Reading an antibody interface on a HicA toxin

The surface covered by this antibody Fv combines helices, bearing both charged and hydrophobic side chains, with neighbouring loops. It belongs to a bacterial addiction module toxin of the HicA family.

Target: MAKLPVISGAEAVKTFERAGWRRDRQRGSHVVMLKKGEMASLSVPQHRELAPGTLRSLIRAARMTVDEFADLL

Starting binder: VH: EVQLVESGGGLVQPKGSLKLSCAASGFTFGFFRMNWVRQAPGKGLEWVARIDYSSDGGATYYADSVKDRFTISRDDSQSMLYLQMNNLKTEDTAMYYCVRRKVVVLGRSRIILLGYWGQGTLVTVSA VL: DIQMTQSTSSLSASLGDRVTISCRASQDINGKLNWYQQKPDGTVKVLIYYANKLYSGVPSRFSGSGSGTDYSLTISNLEQEDIATYFCQQYSEDSFTFGGGTKLEIK

Computed backbone of the complex, before any changes:
């Protein structure tokens, strides 16, 4: 089972872009991302280091596995 | 569960051509870099080629021993990996494995392993 | 290009023995070395990653050590199922290089 990476919000946004998500708008310190065919949006905090719980929730919301996310970093 | 099934191996004469296929399932194929690794009879393992994600341009990389003769490609819609082998030589005789990497993260570091292997398909190049 | 050398191509040992398999890199690889087991049926599995970390599901009798250019795999209390060929492998973002392999036989 893959462990969560230690990454910034900006790195997470780039990784989700590789998974087909696109930036929609910025809401304060968060980047909101959308993907065609997905009902949910992602709200990615632009911290220099994302909390592990936050990252895990984003990956789950993106309907990805941790392995998929790690390979796209 | 990750499954990789190679096909297309067989007997071919020197200077001939052959195209190998690998059918992938159990994961989102387009999110992973894919590899071919081969093993000549009674010899060690040799990495042959890698292809990046299509979304990242699909860059390809080759071992010097096969460069300009082999072409790796992918079809993400069908979850297929391919290896086109041209101008085959007797030293290309080997079991060819389709391999997906596994990335292990340790904090900010990424460790890359060849974690998932198919059963292989045998290519024999003989006069 | 980084060359990986396993100076011993085959090794014969008895059940219960401790064996050590060596691997040398042509330049410092900073611990970026993995160990693989290939069973006689051709099945390949990861044993050790990042020089000394045990992969999930691998028995604790396997261990790795080394740094710089010199690395080793140790198998304690050798069992019949350990009959296999062992490969070291260095990695980078762009390529992988395997050692020549060390075939382990039980005498």
């Amino acid at each position: 089972m893959a462990k969560l990476p230690v990454i910034s919000g900006a790195e997470a946004v780039k990784t989700f872009e590789r998974a087909g998500w696109r930036r929609d708008r910025q809401r304060g310190s968060h980047v909101v991302m959308l993907k065609k065919g997905e009902m949910a949006s992602l709200s990615v905090p632009q911290h220099r280091e994302l909390a592990p719980g936050t990252l895990r929730s984003l990956i789950r919301a993106a309907r990805m596995t941790v392995d998929e996310f790690a390979d796209l970093l | 569960e990750v499954q990789l099934v190679e096909s297309g191996g067989g007997l071919v004469q020197p200077k001939g051509s052959l195209k190998l296929s690998c059918a992938a399932s159990g994961f989102t194929f387009g999110f992973f870099r894919m590899n071919w690794v081969r093993q000549a009879p009674g010899k060690g393992l040799e990495w042959v080629a890698r292809i990046d994600y299509s979304s990242d341009g699909g860059a390809t990389y080759y071992a010097d021993s096969v460069k300009d003769r082999f072409t790796i490609s992918r079809d993400d819609s069908q979850s297929m990996l391919y290896l086109q082998m041209n101008n085959l030589k007797t030293e290309d005789t080997a079991m060819y494995y389709c391999v997906r990497r596994k990335v292990v993260v340790l904090g900010r570091s990424r460790i890359i392993l060849l974690g998932y292997w198919g059963q292989g398909t045998l290519v024999t190049v003989s006069a | 290009d980084i060359q990986m050398t396993q100076s011993t191509s085959s090794l014969s040992a008895s059940l219960g023995d401790r064996v050590t398999i060596s691997c040398r890199a042509s330049q410092d690889i900073n611990g970026k070395l993995n160990w693989y087991q290939q069973k006689p049926d051709g099945t390949v599995k990861v044993l050790i990653y990042y020089a000394n970390k045990l992969y999930s599901g691998v028995p604790s009798r396997f261990s790795g050590s080394g740094s710089g250019t010199d690395y080793s795999l140790t198998i304690s209390n050798l069992e019949q199922e350990d009959i296999a060929t062992y490969f070291c492998q260095q990695y980078s973002e762009d390529s992988f290089t395997f050692g020549g392999g060390t075939k382990l036989e039980i005498k």

Plausible as they may seem, all structures and binding effects here are computed, not measured. Numbering is sequential along each chain. Binder residues are labelled by chain, heavy or light, and unlabelled residues are the target's. Each trial modifies the incumbent, the best design so far, and is judged against it.

Trial 1. Heavy Phe32 in CDR-H1 rests on Glu68 and Asp71, heavy Arg33 grazes Asp71, and heavy Gly107 in CDR-H3 makes a backbone hydrogen bond with Val6. Would heavy Phe32Leu + Arg33Leu + Gly107Thr be a step backward? Prediction: no, more like standing still, so the incumbent stays. Neither leucine holds a contact, the threonine hydrogen-bonds to Lys3, and the pose shifts. New packing by heavy Phe29 may offset packing lost by heavy Phe31.

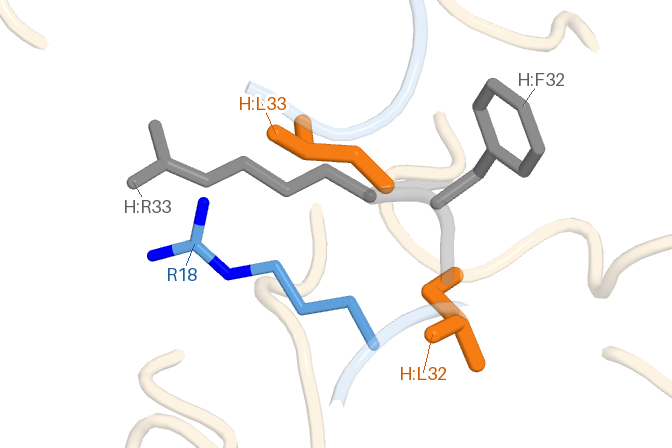
Heavy Phe32Leu and Arg33Leu near Arg18, with the old binder laid onto the new pose; old side chains are gray, new ones orange and target residues blue. Each close-up shows one of several predicted models, with close polar atoms joined by dashes; the text goes by what most predictions agree on, which may be fewer bonds.

Trial 2. Heavy Tyr53 in CDR-H2 hydrogen-bonds to Asp71 and lies against Leu72. Does heavy Tyr53Phe confer improved recognition? Prediction: yes, recognition improves, and this becomes the incumbent. The ring gives up its hydrogen bonds and packs between Arg18 and Leu72. The hydroxyl's bonds perhaps do not repay the cost of shedding water.

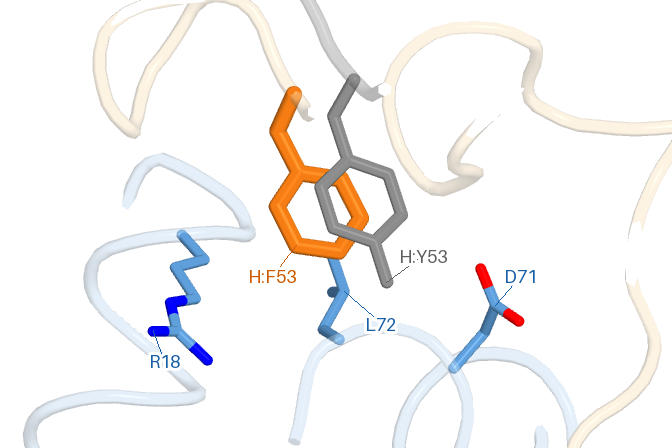
Heavy Tyr53Phe with Arg18, Asp71 and Leu72.

Trial 3. Heavy Gly107 pairs with the Val6 backbone. Should heavy Gly107Phe be considered a gain-of-binding variant? Prediction: no, binding is neutral, and the mutation is dropped. The ring only brushes Lys3 and Val6. New CDR-H3 bonds to Asp71 and Leu73 may balance the lost backbone bond and reduced CDR-H1 contact.

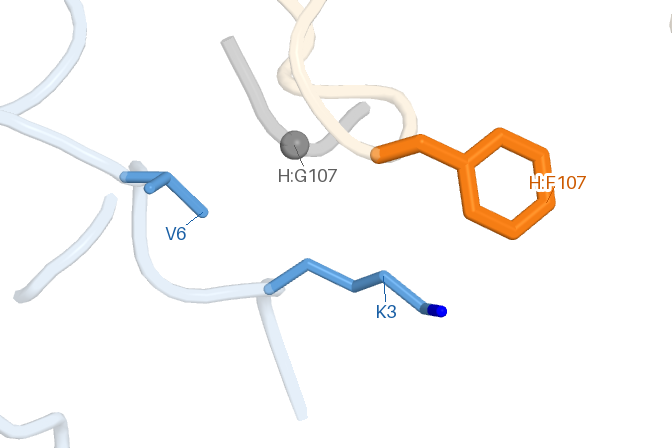
Heavy Gly107Phe with Lys3 and Val6.

Trial 4. Heavy Phe31 covers Ala19, Met64, Glu68 and Leu72, heavy Phe53 meets Arg18 and Leu72, and heavy Gly107 bonds to Val6. Would heavy Phe31Ala + Phe53Leu + Gly107Glu set the binder back? Prediction: yes, binding worsens. The alanine and leucine reach only Arg18, and the glutamate skims Leu4 and Val6. Uncovering the hydrophobic patch around Leu72 is a likely cost.

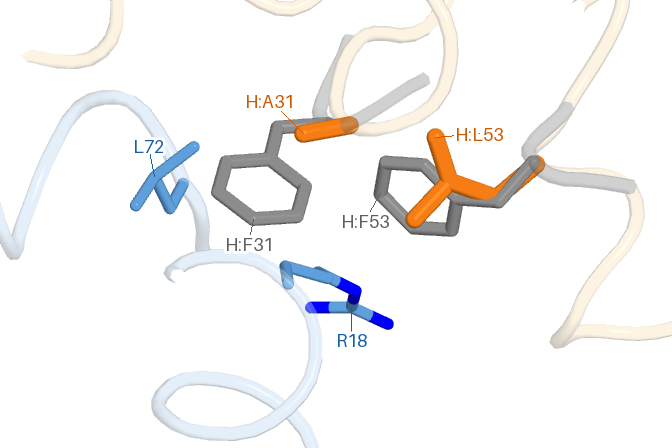
Heavy Phe31Ala and Phe53Leu with Arg18 and Leu72, the old binder laid onto the new pose.

Trial 5. Heavy Phe53 contacts Arg18 and Leu72, heavy Asp56 forms a salt bridge with Arg18, and heavy Arg101 grips Asp71 by charge, packing and a backbone bond. Does heavy Phe53Arg + Asp56Gly + Arg101His improve recognition? Prediction: no, recognition worsens. The new arginine bonds to the Leu73 backbone but sits near the like-charged Arg18, while the glycine and histidine lose touch. Repulsion and missing salt bridges could both contribute.

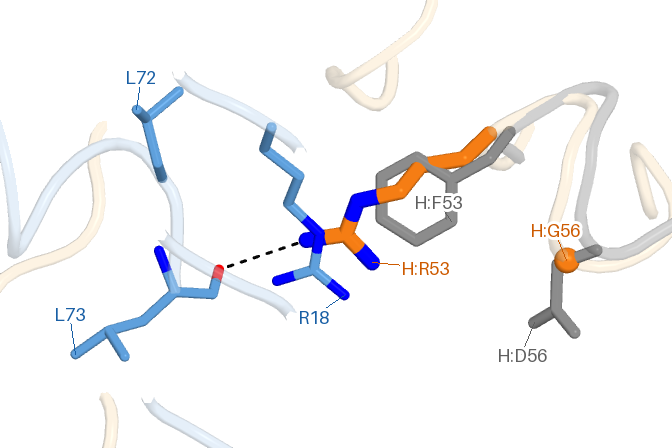
Heavy Phe53Arg and Asp56Gly with Arg18, Leu72 and Leu73, the old binder laid onto the new pose.

Trial 6. Heavy Phe53 lies against Arg18 and Leu72, heavy Gly107 bonds to Val6, and heavy Arg108 touches Val6 and pairs with Glu49. Is heavy Phe53Tyr + Gly107Phe + Arg108Tyr a gain-of-binding variant? Prediction: no, it loses binding. Heavy Tyr53 regains a bond to the Asp71 backbone, heavy Phe107 scarcely meets Val6, and heavy Tyr108 keeps only the Val6 contact. Reversing trial 2 and losing the Glu49 salt bridge are both plausible causes.

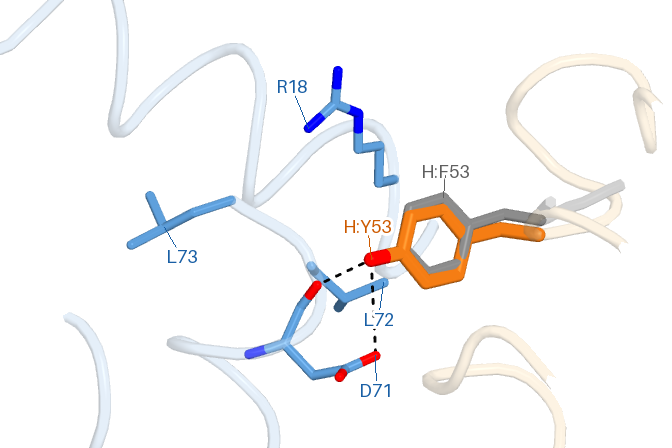
Heavy Phe53Tyr with Arg18, Asp71, Leu72 and Leu73.

Trial 7. Heavy Phe31 covers the patch around Leu72, heavy Asp56 pairs with Arg18, and heavy Arg101 holds Asp71. Would heavy Phe31Tyr + Asp56Glu + Arg101Lys be a step backward? Prediction: yes, binding worsens, conservative though the mutations are. The tyrosine keeps its packing and bonds to Lys35, and the glutamate still bridges to Arg18. The lysine retains only a backbone bond to Asp71, and heavy Arg110 loses its bond to Leu73. Those losses may matter, but no cause is isolated.

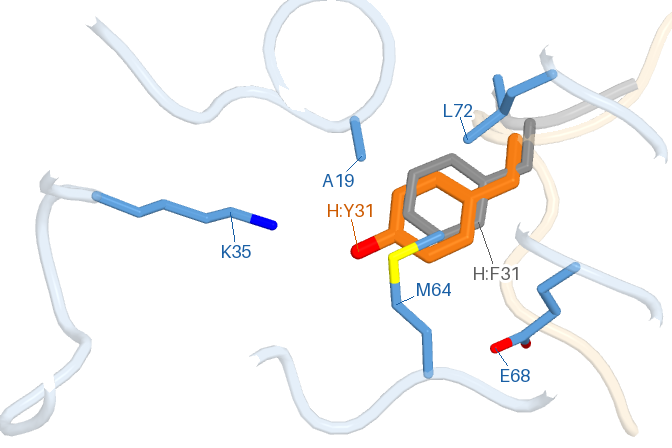
Heavy Phe31Tyr with Ala19, Lys35, Met64, Glu68 and Leu72.

Trial 8. Heavy Phe32 rests on Glu68 and Asp71, while heavy Asp56 and heavy Arg101 bridge to Arg18 and Asp71 respectively. Does heavy Phe32Arg + Asp56Lys + Arg101His confer improved recognition? Prediction: no, recognition worsens. The new arginine pairs with Asp71, but the histidine hardly reaches it. The lysine puts positive charge beside Arg18, probably turning attraction into repulsion.

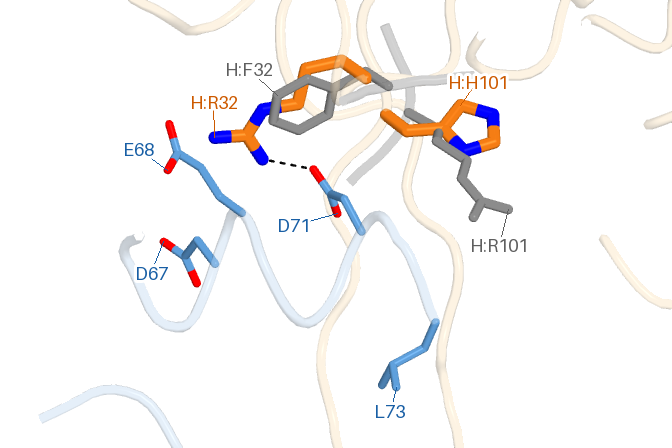
Heavy Phe32Arg and Arg101His with Asp67, Glu68, Asp71 and Leu73.

Trial 9. Heavy Phe32 contacts Glu68 and Asp71, and heavy Val105 in CDR-H3 touches Pro5. Should heavy Phe32Tyr + Val105Ile count as a gain-of-binding variant? Prediction: yes, it gains greatly and becomes the incumbent. The tyrosine hydrogen-bonds to Asp71, and the isoleucine spreads across Lys3, Pro5 and Ala70. Elsewhere, heavy Asp56 picks up Lys14, while heavy Arg101 loses its salt bridge and bonds to the Leu73 backbone. Fuller packing and the new hydroxyl may both help; their shares are unknown.

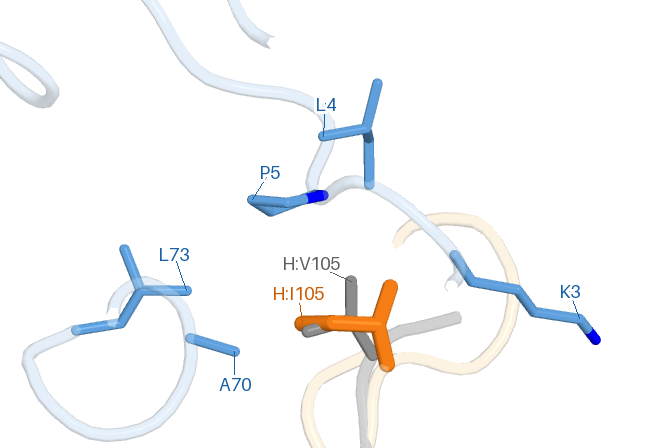
Heavy Val105Ile with Lys3, Leu4, Pro5, Ala70 and Leu73.

Trial 10. Heavy Lys102 in CDR-H3 forms salt bridges with Asp67 and Asp71. Would heavy Lys102Asn be a step backward? Prediction: yes, binding worsens. The asparagine only grazes Asp71, and heavy Asp56 lets go of Lys14. This acidic helix face appears to need a long, positive side chain.

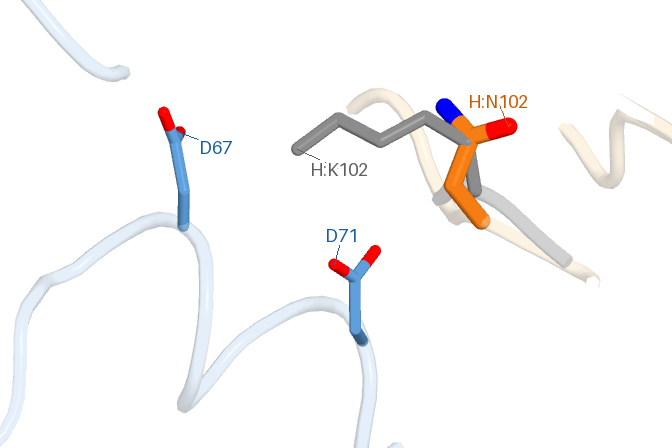
Heavy Lys102Asn with Asp67 and Asp71.

Trial 11. Heavy Asp56 in CDR-H2 pairs with Lys14 and Arg18. Does heavy Asp56Tyr improve recognition? Prediction: no, recognition worsens. The tyrosine lies against Arg18 and hydrogen-bonds to it, which seems a poor substitute for opposite charge. CDR-H3 also loses bonds to Asp71 and Leu73, although CDR-H1 gains contacts.

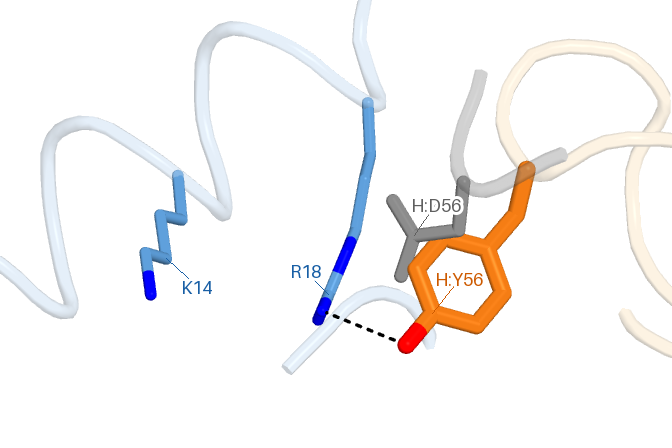
Heavy Asp56Tyr with Lys14 and Arg18.

Trial 12. Heavy Asp56 bridges to Lys14 and Arg18, and heavy Ile105 covers Lys3, Pro5 and Ala70. Is heavy Asp56Trp + Ile105Glu a gain-of-binding variant? Prediction: no, it loses a great deal of binding. The tryptophan merely leans on Arg18, and the glutamate touches Lys3, Leu4 and Pro5 without a salt bridge. An unpaired charge on a largely nonpolar patch probably compounds the loss of the aspartate.

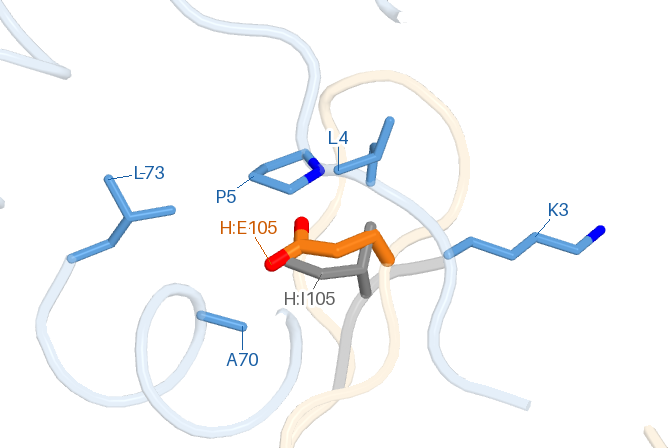
Heavy Ile105Glu with Lys3, Leu4, Pro5, Ala70 and Leu73.

Trial 13. Heavy Phe31 now touches Ala19, Glu68 and Leu72, heavy Ser55 meets Arg18, and heavy Lys102 pairs with Asp67 and Asp71. Would heavy Phe31Trp + Ser55Val + Lys102Arg be a step backward? Prediction: no, a step forward, giving a new incumbent. The tryptophan adds Met64 and a hydrogen bond to the Ala19 backbone, and the valine extends to Glu17. The arginine keeps its salt bridges and also packs against Asp67. Each seems to enlarge an existing contact, though none can be credited alone.

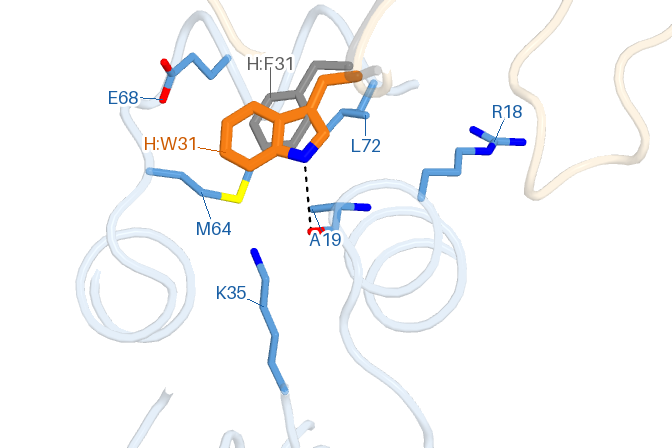
Heavy Phe31Trp with Arg18, Ala19, Lys35, Met64, Glu68 and Leu72.

Trial 14. Heavy Ile112 in CDR-H3 has no lasting contact with the target. Does heavy Ile112Glu confer improved recognition? Prediction: no; recognition is essentially unaffected, and the incumbent stays. The glutamate finds no partner either, presumably because the position lies outside the interface.

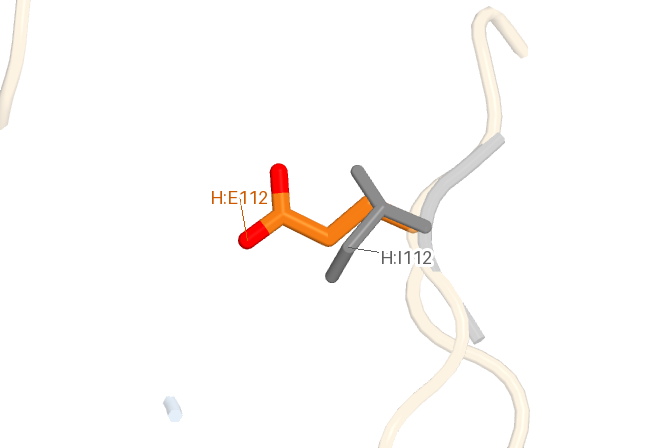
Heavy Ile112Glu, with no target residue close enough to draw.

Trial 15. Heavy Tyr32 now simply rests on Asp71, and heavy Arg110 in CDR-H3 pairs with Glu11 and lies against Leu73. Should heavy Tyr32Arg + Arg110Asn be considered a gain-of-binding variant? Prediction: no, it loses much binding. The new arginine bridges to Asp71, as does heavy Arg100, but heavy Arg102 releases Asp67. The asparagine only skims Pro5 and Leu73. Crowding cations around Asp71 apparently cannot replace the hold on Glu11 and Asp67.

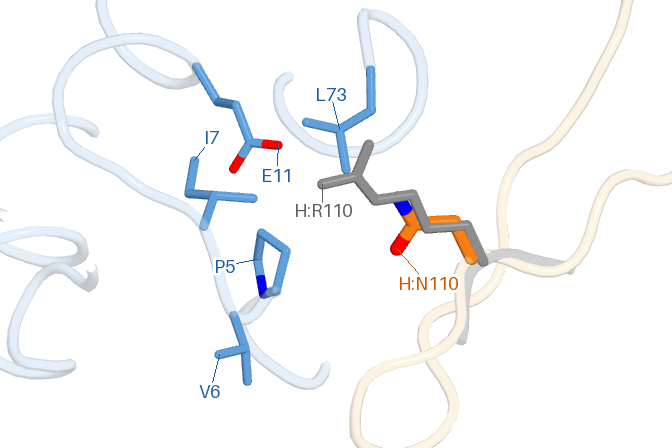
Heavy Arg110Asn with Pro5, Val6, Ile7, Glu11 and Leu73.

The best design comes from trial 13 and carries heavy Phe31Trp + Phe32Tyr + Tyr53Phe + Ser55Val + Lys102Arg + Val105Ile. It is predicted to bind far better than the start, with a confidently modelled interface.

Final binder: VH: EVQLVESGGGLVQPKGSLKLSCAASGFTFGWYRMNWVRQAPGKGLEWVARIDFSVDGGATYYADSVKDRFTISRDDSQSMLYLQMNNLKTEDTAMYYCVRRRVVILGRSRIILLGYWGQGTLVTVSA VL: DIQMTQSTSSLSASLGDRVTISCRASQDINGKLNWYQQKPDGTVKVLIYYANKLYSGVPSRFSGSGSGTDYSLTISNLEQEDIATYFCQQYSEDSFTFGGGTKLEIK

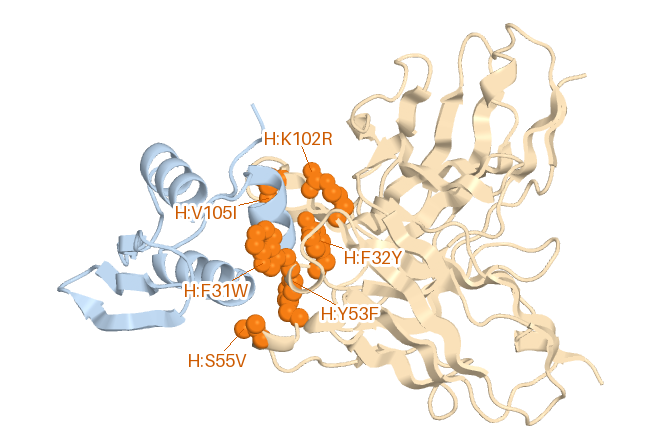
The final complex, with the target pale blue, the binder pale orange and side chains that differ from the start as orange spheres.

For this target, the predictions favor hydrophobic cover flanked by matched charges. Aromatics suit the patch around Leu72: tryptophan at heavy 31 and phenylalanine at heavy 53, with tyrosine at heavy 32 over Asp71. Valine at heavy 55 covers Glu17 and Arg18, and heavy Val103 and heavy Ile105 span Asp71, Ala70 and the loop around Pro5. Heavy 56 prefers aspartate opposite Arg18, and heavy 102 a long cation opposite Asp67 and Asp71. Arginines at heavy 101, 108 and 110 engage the backbone of Asp71 and Leu73, Glu49, and Glu11 respectively. Single mutations support the choices at heavy 53, 56 and 102; the other preferences rest on combinations or modelled contacts.

The predictions disfavor trading salt bridges for neutral side chains and, less certainly, placing cations beside Arg18, shrinking the aromatics or putting an acid at heavy 105. The changes tried at heavy 107 and 112 offer no predicted gain.